# A nanobody on the surface of RecX

The nanobody studied here covered a patch of helices and connecting loops on the regulatory protein RecX from an Alphaproteobacteria bacterium, where leucines and alanines lay beside charged side chains. Every structure and binding effect described was predicted by computer, not measured.

Target (possibly one domain): MNIKTQNTSAPKQKKRTPRPPKKITPTYLHNAGLYYLQRFAASSAHFREVMMRKVKKSCHYHKDQNYEDCAQMVDALVEQFASSGLLDDSAYTRGVVTSLRRSGKSRRAIIAKLKQKGLSDDMIERTLTAYDDDSAGSSADAELTAALNFARKKRLGPFTRDKETPPEKALASMARAGFSYDVCKTVLEMEPKAAQARLTHRYF

Starting nanobody: DVQLQESGGGLVQAGGSLRLSCAASGSTSSIYLMGWWRQAPGKEREFVARITSDGDTRLADSVKGRFTISIDSAENTLALQMNRLKPEDTAVYYCFALGSGLYWGQGTQVTVSS

Co-folded model of the target and the binder:
Amino acid sequence: MNIKTQNTSAPKQKKRTPRPPKKITPTYLHNAGLYYLQRFAASSAHFREVMMRKVKKSCHYHKDQNYEDCAQMVDALVEQFASSGLLDDSAYTRGVVTSLRRSGKSRRAIIAKLKQKGLSDDMIERTLTAYDDDSAGSSADAELTAALNFARKKRLGPFTRDKETPPEKALASMARAGFSYDVCKTVLEMEPKAAQARLTHRYF
Amino acid sequence: DVQLQESGGGLVQAGGSLRLSCAASGSTSSIYLMGWWRQAPGKEREFVARITSDGDTRLADSVKGRFTISIDSAENTLALQMNRLKPEDTAVYYCFALGSGLYWGQGTQVTVSS
């Protein structure tokens, strides 16, 4: 609809008000869910949270809706999408682990990200361990490689060009990235040649 | 961004076979799952089959034993082999992929005559 009224009105007429939220129906939630997934991958729990935000907003505006009935519609949608393959927590977890390890993320950072996305500790642990075993031979080797890549990117320890970088600042930086103290010490005390040689070993 | 292109649809007699293909292009390295949905006239879309990047498959009960899903990871080509087709398999078949988000193809028509 064209809202441009010209002509006889004063400048800047009225500011458009936000459209009211739609009432919750199974059809509305189904379409909103598909639209969301077209833009973002999601775990089942994160997807539910997203849909529930729409329910909360709608029930706040439309006081004649029963919140628990709407929540049941969301739960049914989640079950439908999971059974139909649009939500697949195991596949989603593997995808995120793969992406974050390729980016050099620590085990702690990966776990934190996946917990934030609503995945269980058990699924996260199994998936990350399986990925690391397959790609690097062990979780310890995968973690050390990630820490070395982090240190190289940040020019820490064996990768620094300036000997005046304080050791405590380098350690703090790696700790904030989620690397354990023992891993941080191993990397920061590694000889430059050894560190470079270790990074030429490609896992996966 | 991922682009999906279906092919292989058409008209077939009941009891016949068709093979659908879906080629993925663009940012395909992030894809961890591909599959098929279908939509018959006047019906809601329904799940048909999906396969993960590590080869785990799942098929809808209505097509188990008749349909097979596979992927050629070297060419990023998804296939759906449809055997012993029935008139109720008549639908538009949509390829989908999960990666940085959910991507859909444009759909390909499958018509099974009785």

Numbering is sequential along each chain, not by an antibody scheme. Mutations always refer to the binder, and each candidate was built on and compared with the running best, initially the starting nanobody.

## 1. L33Y and L98T

In CDR1, L33 rested on the target's D88, while L98 in CDR3 grazed the target's G85 and L86. The candidate was a far poorer predicted binder. It had no reliable pose, and neither the added ring nor the polar threonine could be singled out.

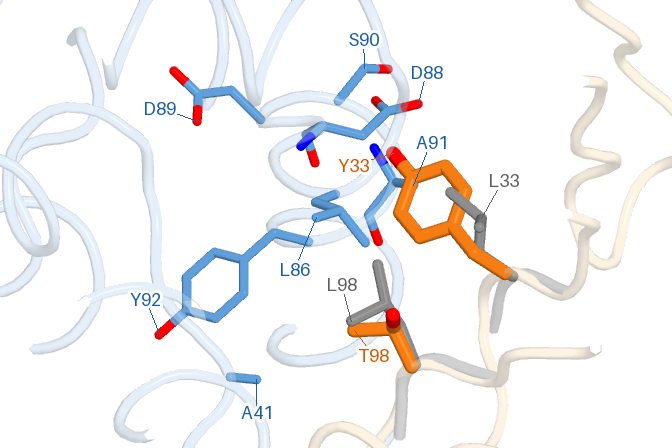
L33Y and L98T (old side chains gray, new orange) laid onto the earlier pose, near the target's L86, D88 and A91 (blue). Only one of the repeated predictions is pictured each time, with dashes for its possible hydrogen bonds; the text goes by what most predictions agree on, which may be fewer bonds.

## 2. T52Q

T52 in CDR2 only brushed the target's D88, A91 and R94. Glutamine there made a much poorer predicted binder. No dependable pose emerged, which threonine's faint contacts did not explain.

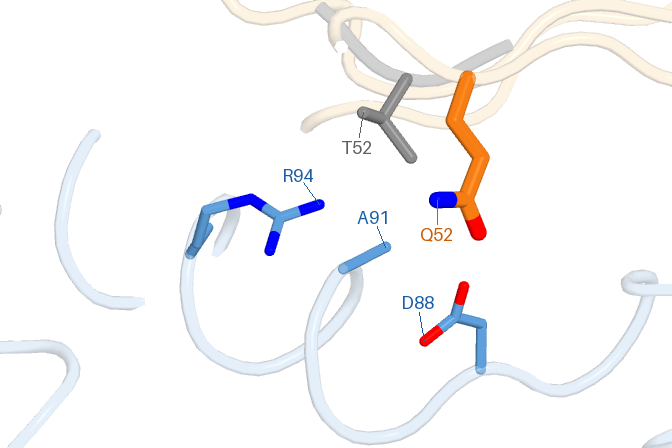
T52Q beside the target's D88, A91 and R94.

## 3. T52G and G99R

This candidate removed the same threonine's side chain and put arginine at CDR3's G99, which skimmed the target's A41. It was a far poorer predicted binder, with an uncertain placement. A loosened CDR2 or a crowded CDR3 might have been responsible.

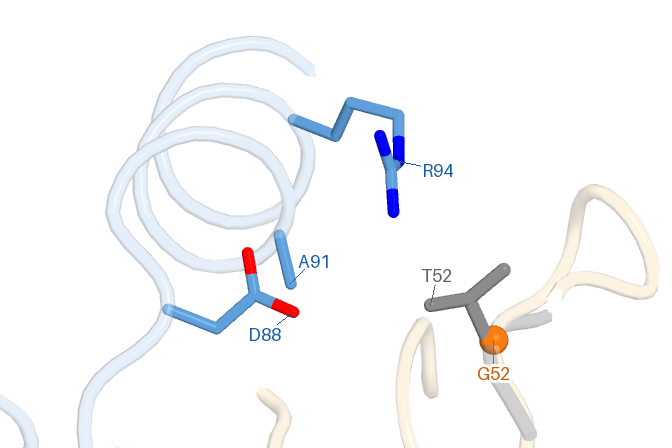
T52G with the target's D88, A91 and R94.

## 4. D54L and L102F

D54 in CDR2 formed a salt bridge with the target's R94. L102 in CDR3 lay against the target's L37, Q38 and L86, with a backbone hydrogen bond to L37. The pair gave a much poorer predicted binder and no credible pose, perhaps through the lost charge or the bulkier ring.

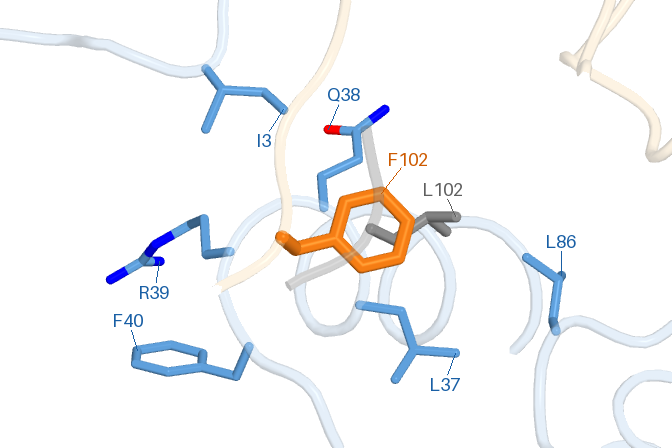
L102F near the target's L37, Q38 and L86.

## 5. Y32T and R58G

Y32 in CDR1 lay across the target's A91, Y92 and G95, and R58 in CDR2 hydrogen-bonded to the target's A82 backbone. The candidate was a far better predicted binder and became the running best.

The pose shifted. T32 hydrogen-bonded to the target's A91 backbone and nestled against A91 and R94, while G58 made no lasting contact. The binder's S29 gained a hydrogen bond to the target's R102, and its S30 met the target's T98. The salt bridges from the binder's R50 and D54 to the target's D88 and R94 disappeared. A smaller residue at 32 may have let CDR1 settle along the helix, though this candidate alone could not separate the mutations.

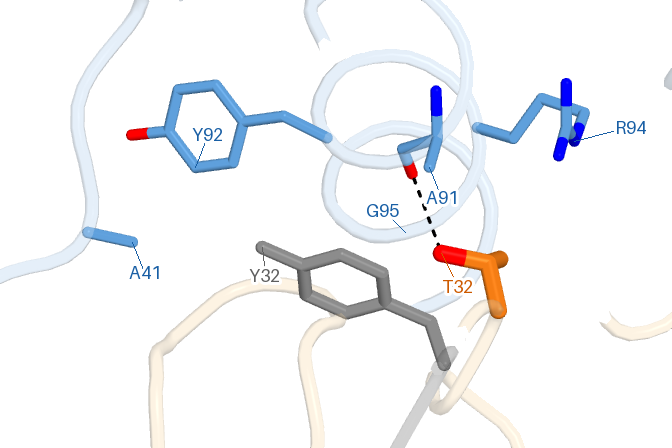
Y32T beside the target's A91, Y92, R94 and G95.

## 6. L102A

L102 now sat against the target's L37, A41 and L86. Trimming it to alanine produced a far poorer predicted binder. Only the A41 contact survived, suggesting that a methyl group was too short to fill this hydrophobic site.

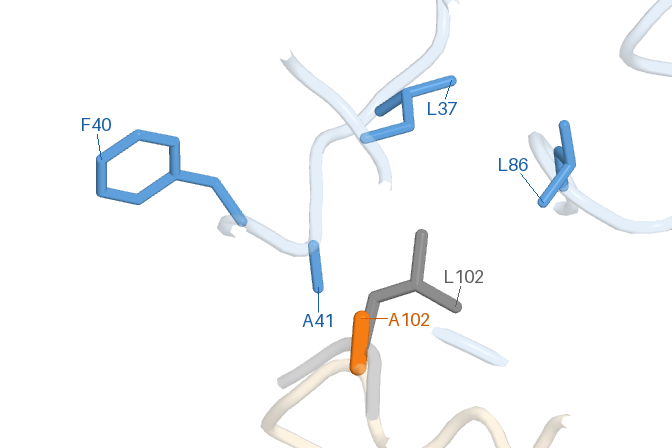
L102A among the target's L37, A41 and L86.

## 7. L33P and G99F

L33 touched the target's G85 and D88, and G99 lightly met the target's Y92, G95 and V96. The result was a much poorer predicted binder. In a shifted pose, P33 contacted the target's D88 and A91, F99 found no steady partner, and the binder's S29 and T32 lost their hydrogen bonds. Either proline's rigidity or phenylalanine's bulk could have displaced CDR1.

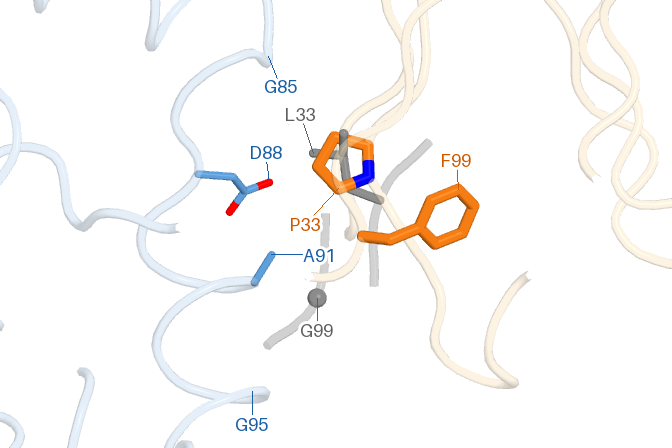
L33P and G99F with the target's G85, D88, A91 and G95.

## 8. T52Y

In the running best, T52 had no persistent contact with RecX. Tyrosine gave a better predicted binder and was carried forward. Y52 lay against the target's D88 and hydrogen-bonded to it, replacing L33's contact there. The binder's L98 also gained the target's A91 and Y92, and its W37 reached the target's H30. Tyrosine probably spanned a gap that threonine could not; glutamine had been tried only in the earlier pose.

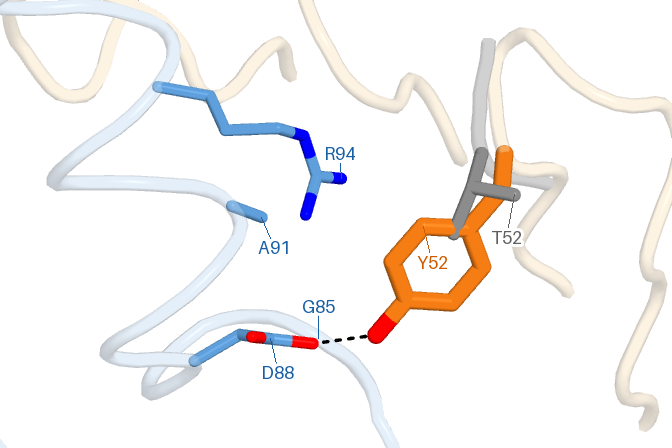
T52Y near the target's D88, A91 and R94.

## 9. F96N and L102W

F96 in CDR3 leaned on the target's L86, as did L102, which also met L37 and A41. This candidate was a far poorer predicted binder, lacking a trustworthy pose. Polar asparagine and oversized tryptophan could each have spoiled the hydrophobic fit.

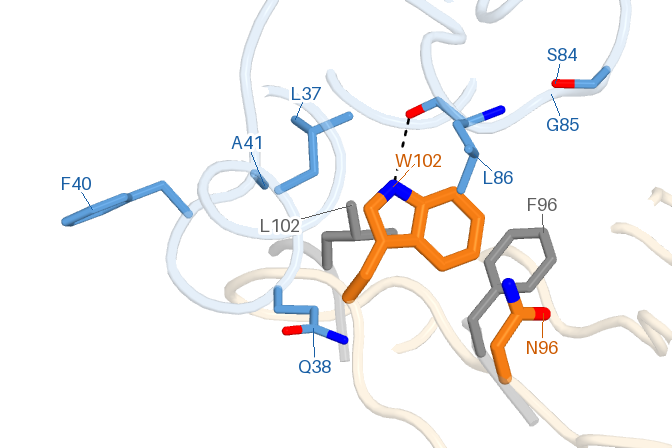
F96N and L102W around the target's L37, A41 and L86.

## 10. T32Y

Tyrosine returned in place of T32, which hydrogen-bonded to the target's A91 backbone and touched R94. A much poorer predicted binder resulted, with no convincing pose. This isolated position 32: the ring presumably could not reproduce threonine's close fit against the helix.

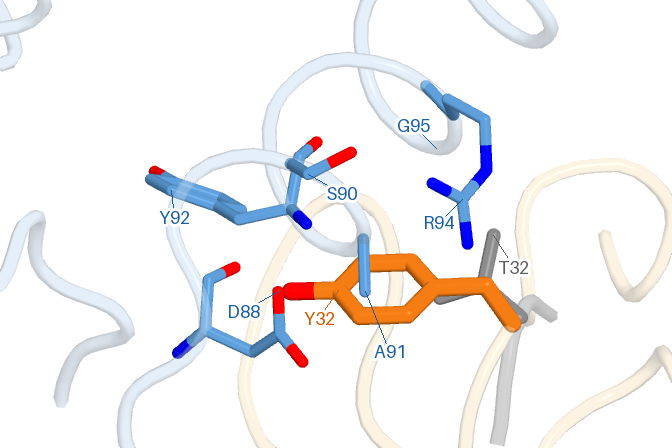
T32Y laid onto the earlier pose, by the target's A91, R94 and G95.

## 11. L98I and G101A

Within CDR3, L98 rested on the target's A91 and Y92, and G101 grazed the target's A41 and Y92. The candidate was a far poorer predicted binder. I98 touched the target's L86 instead, A101 held no stable contact, and the binder's S29 let go of the target's R102. Altered branching or lost glycine flexibility may have reshaped the loop.

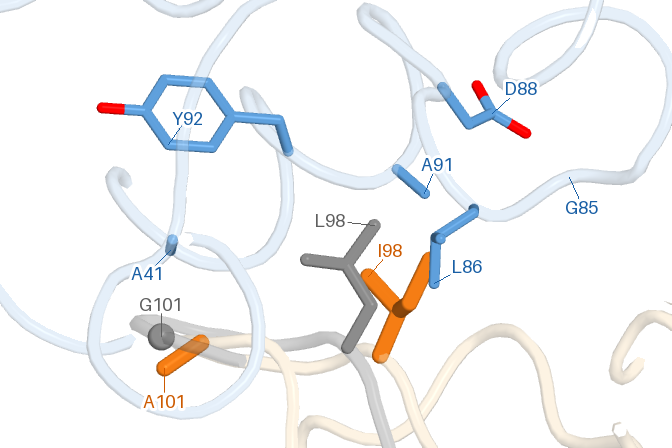
L98I and G101A near the target's A41, L86, A91 and Y92.

## 12. T32Y and Y52T

These reversions removed T32's hydrogen bond to the target's A91 and Y52's to the target's D88. They yielded a much poorer predicted binder without a settled pose. Only R58G still distinguished it from the start, so that mutation was apparently insufficient by itself.

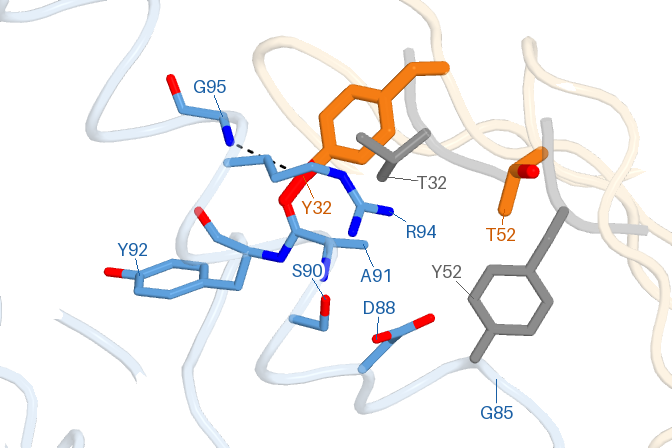
T32Y and Y52T with the target's D88, A91 and R94.

## 13. R50T

R50 in CDR2 hydrogen-bonded to the target's S83 backbone and lay on S84. With threonine, the nanobody was a far poorer predicted binder. It adopted a different pose, where T50 merely brushed the target's Y181. Arginine's reach had probably helped fix the orientation.

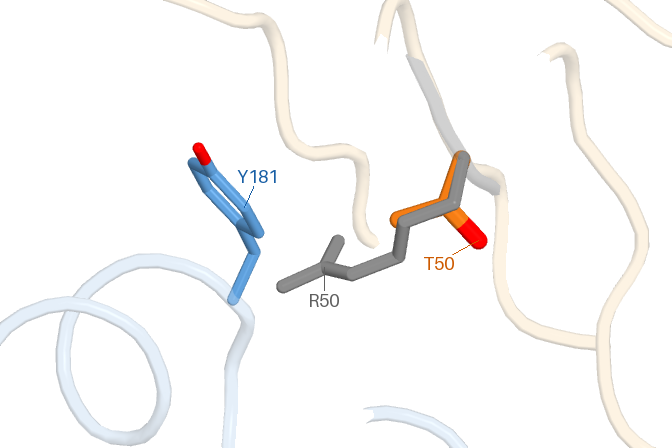
R50T by the target's Y181, with the old binder laid onto the new pose.

## 14. S100V

S100 in CDR3 sat against the target's V96. Valine made a much poorer predicted binder. It only skimmed V96 and nearby target residues, and the binder's R50 and W104 lost hydrogen bonds to the target's S83 and L37 backbones. The branched side chain may have nudged the interface out of alignment.

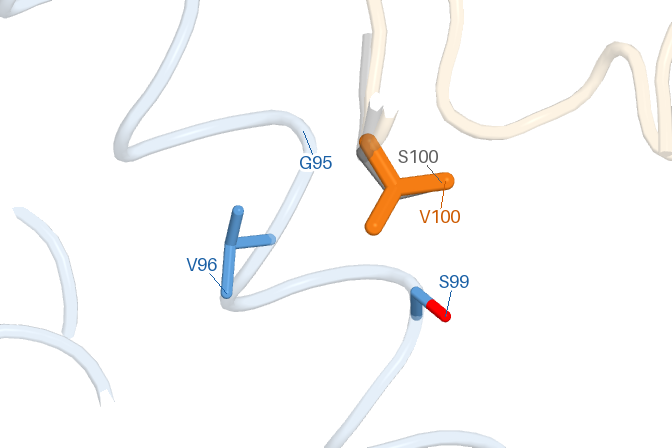
S100V beside the target's G95, V96 and S99.

## 15. S29G and Y52T

S29 in CDR1 hydrogen-bonded to the target's R102, and Y52 to the target's D88. This candidate was a far poorer predicted binder. G29 scarcely reached the target's T98 and R102, T52 made no steady contact, and the binder's R50 lost its bond to the target's S83. Both deleted contacts plausibly mattered, in unknown proportion.

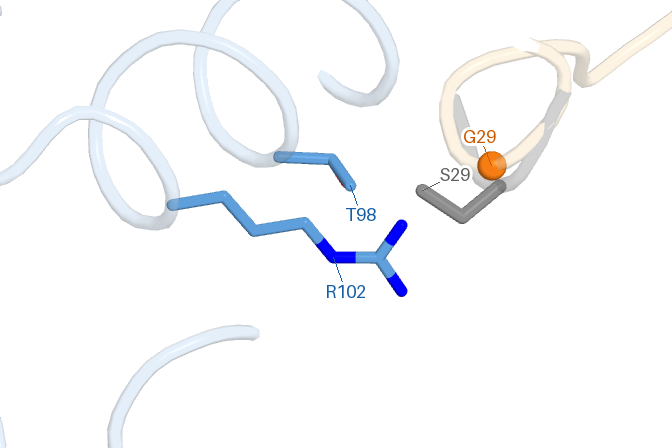
S29G near the target's T98 and R102.

## The resulting design

Candidate 8, carrying Y32T, T52Y and R58G, was the best overall. It was a far better predicted binder than the start, with a confidently modelled interface.

Final nanobody: DVQLQESGGGLVQAGGSLRLSCAASGSTSSITLMGWWRQAPGKEREFVARIYSDGDTGLADSVKGRFTISIDSAENTLALQMNRLKPEDTAVYYCFALGSGLYWGQGTQVTVSS

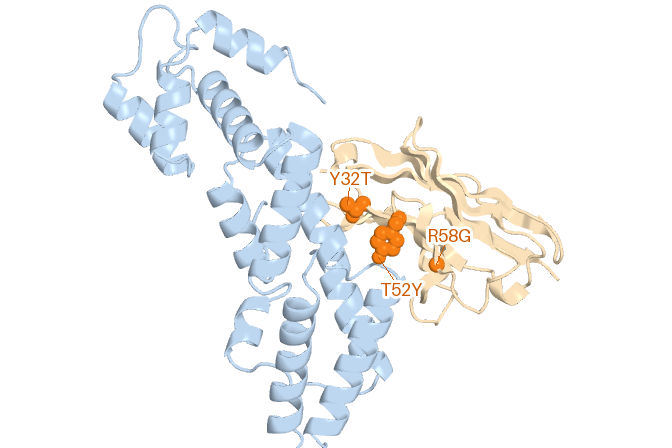
The final complex, with RecX pale blue, the nanobody pale orange and mutated side chains as orange spheres.

## What the predictions favor

The predictions favored hydrophobic cover over the target's L86 and its neighbors, supplied by the binder's W37, F96, L102 and W104. Leucine suited position 102, where alanine was too short and aromatics appeared only in poorer pairs.

Around this core, the favored binder had a small threonine at 32 against the target's A91 backbone, tyrosine at 52 reaching D88, and a long arginine at 50 reaching the S83 backbone. Serine at 100 suited the target's V96. With less direct evidence, the binder's S29 suited the target's R102, and its L98 the target's A91 and Y92.

In this pose, the predictions argued against tyrosine at 32, threonine at 50, alanine at 102 and valine at 100. Close fit and well-placed hydrogen bonds appeared to matter more than keeping the original salt bridges.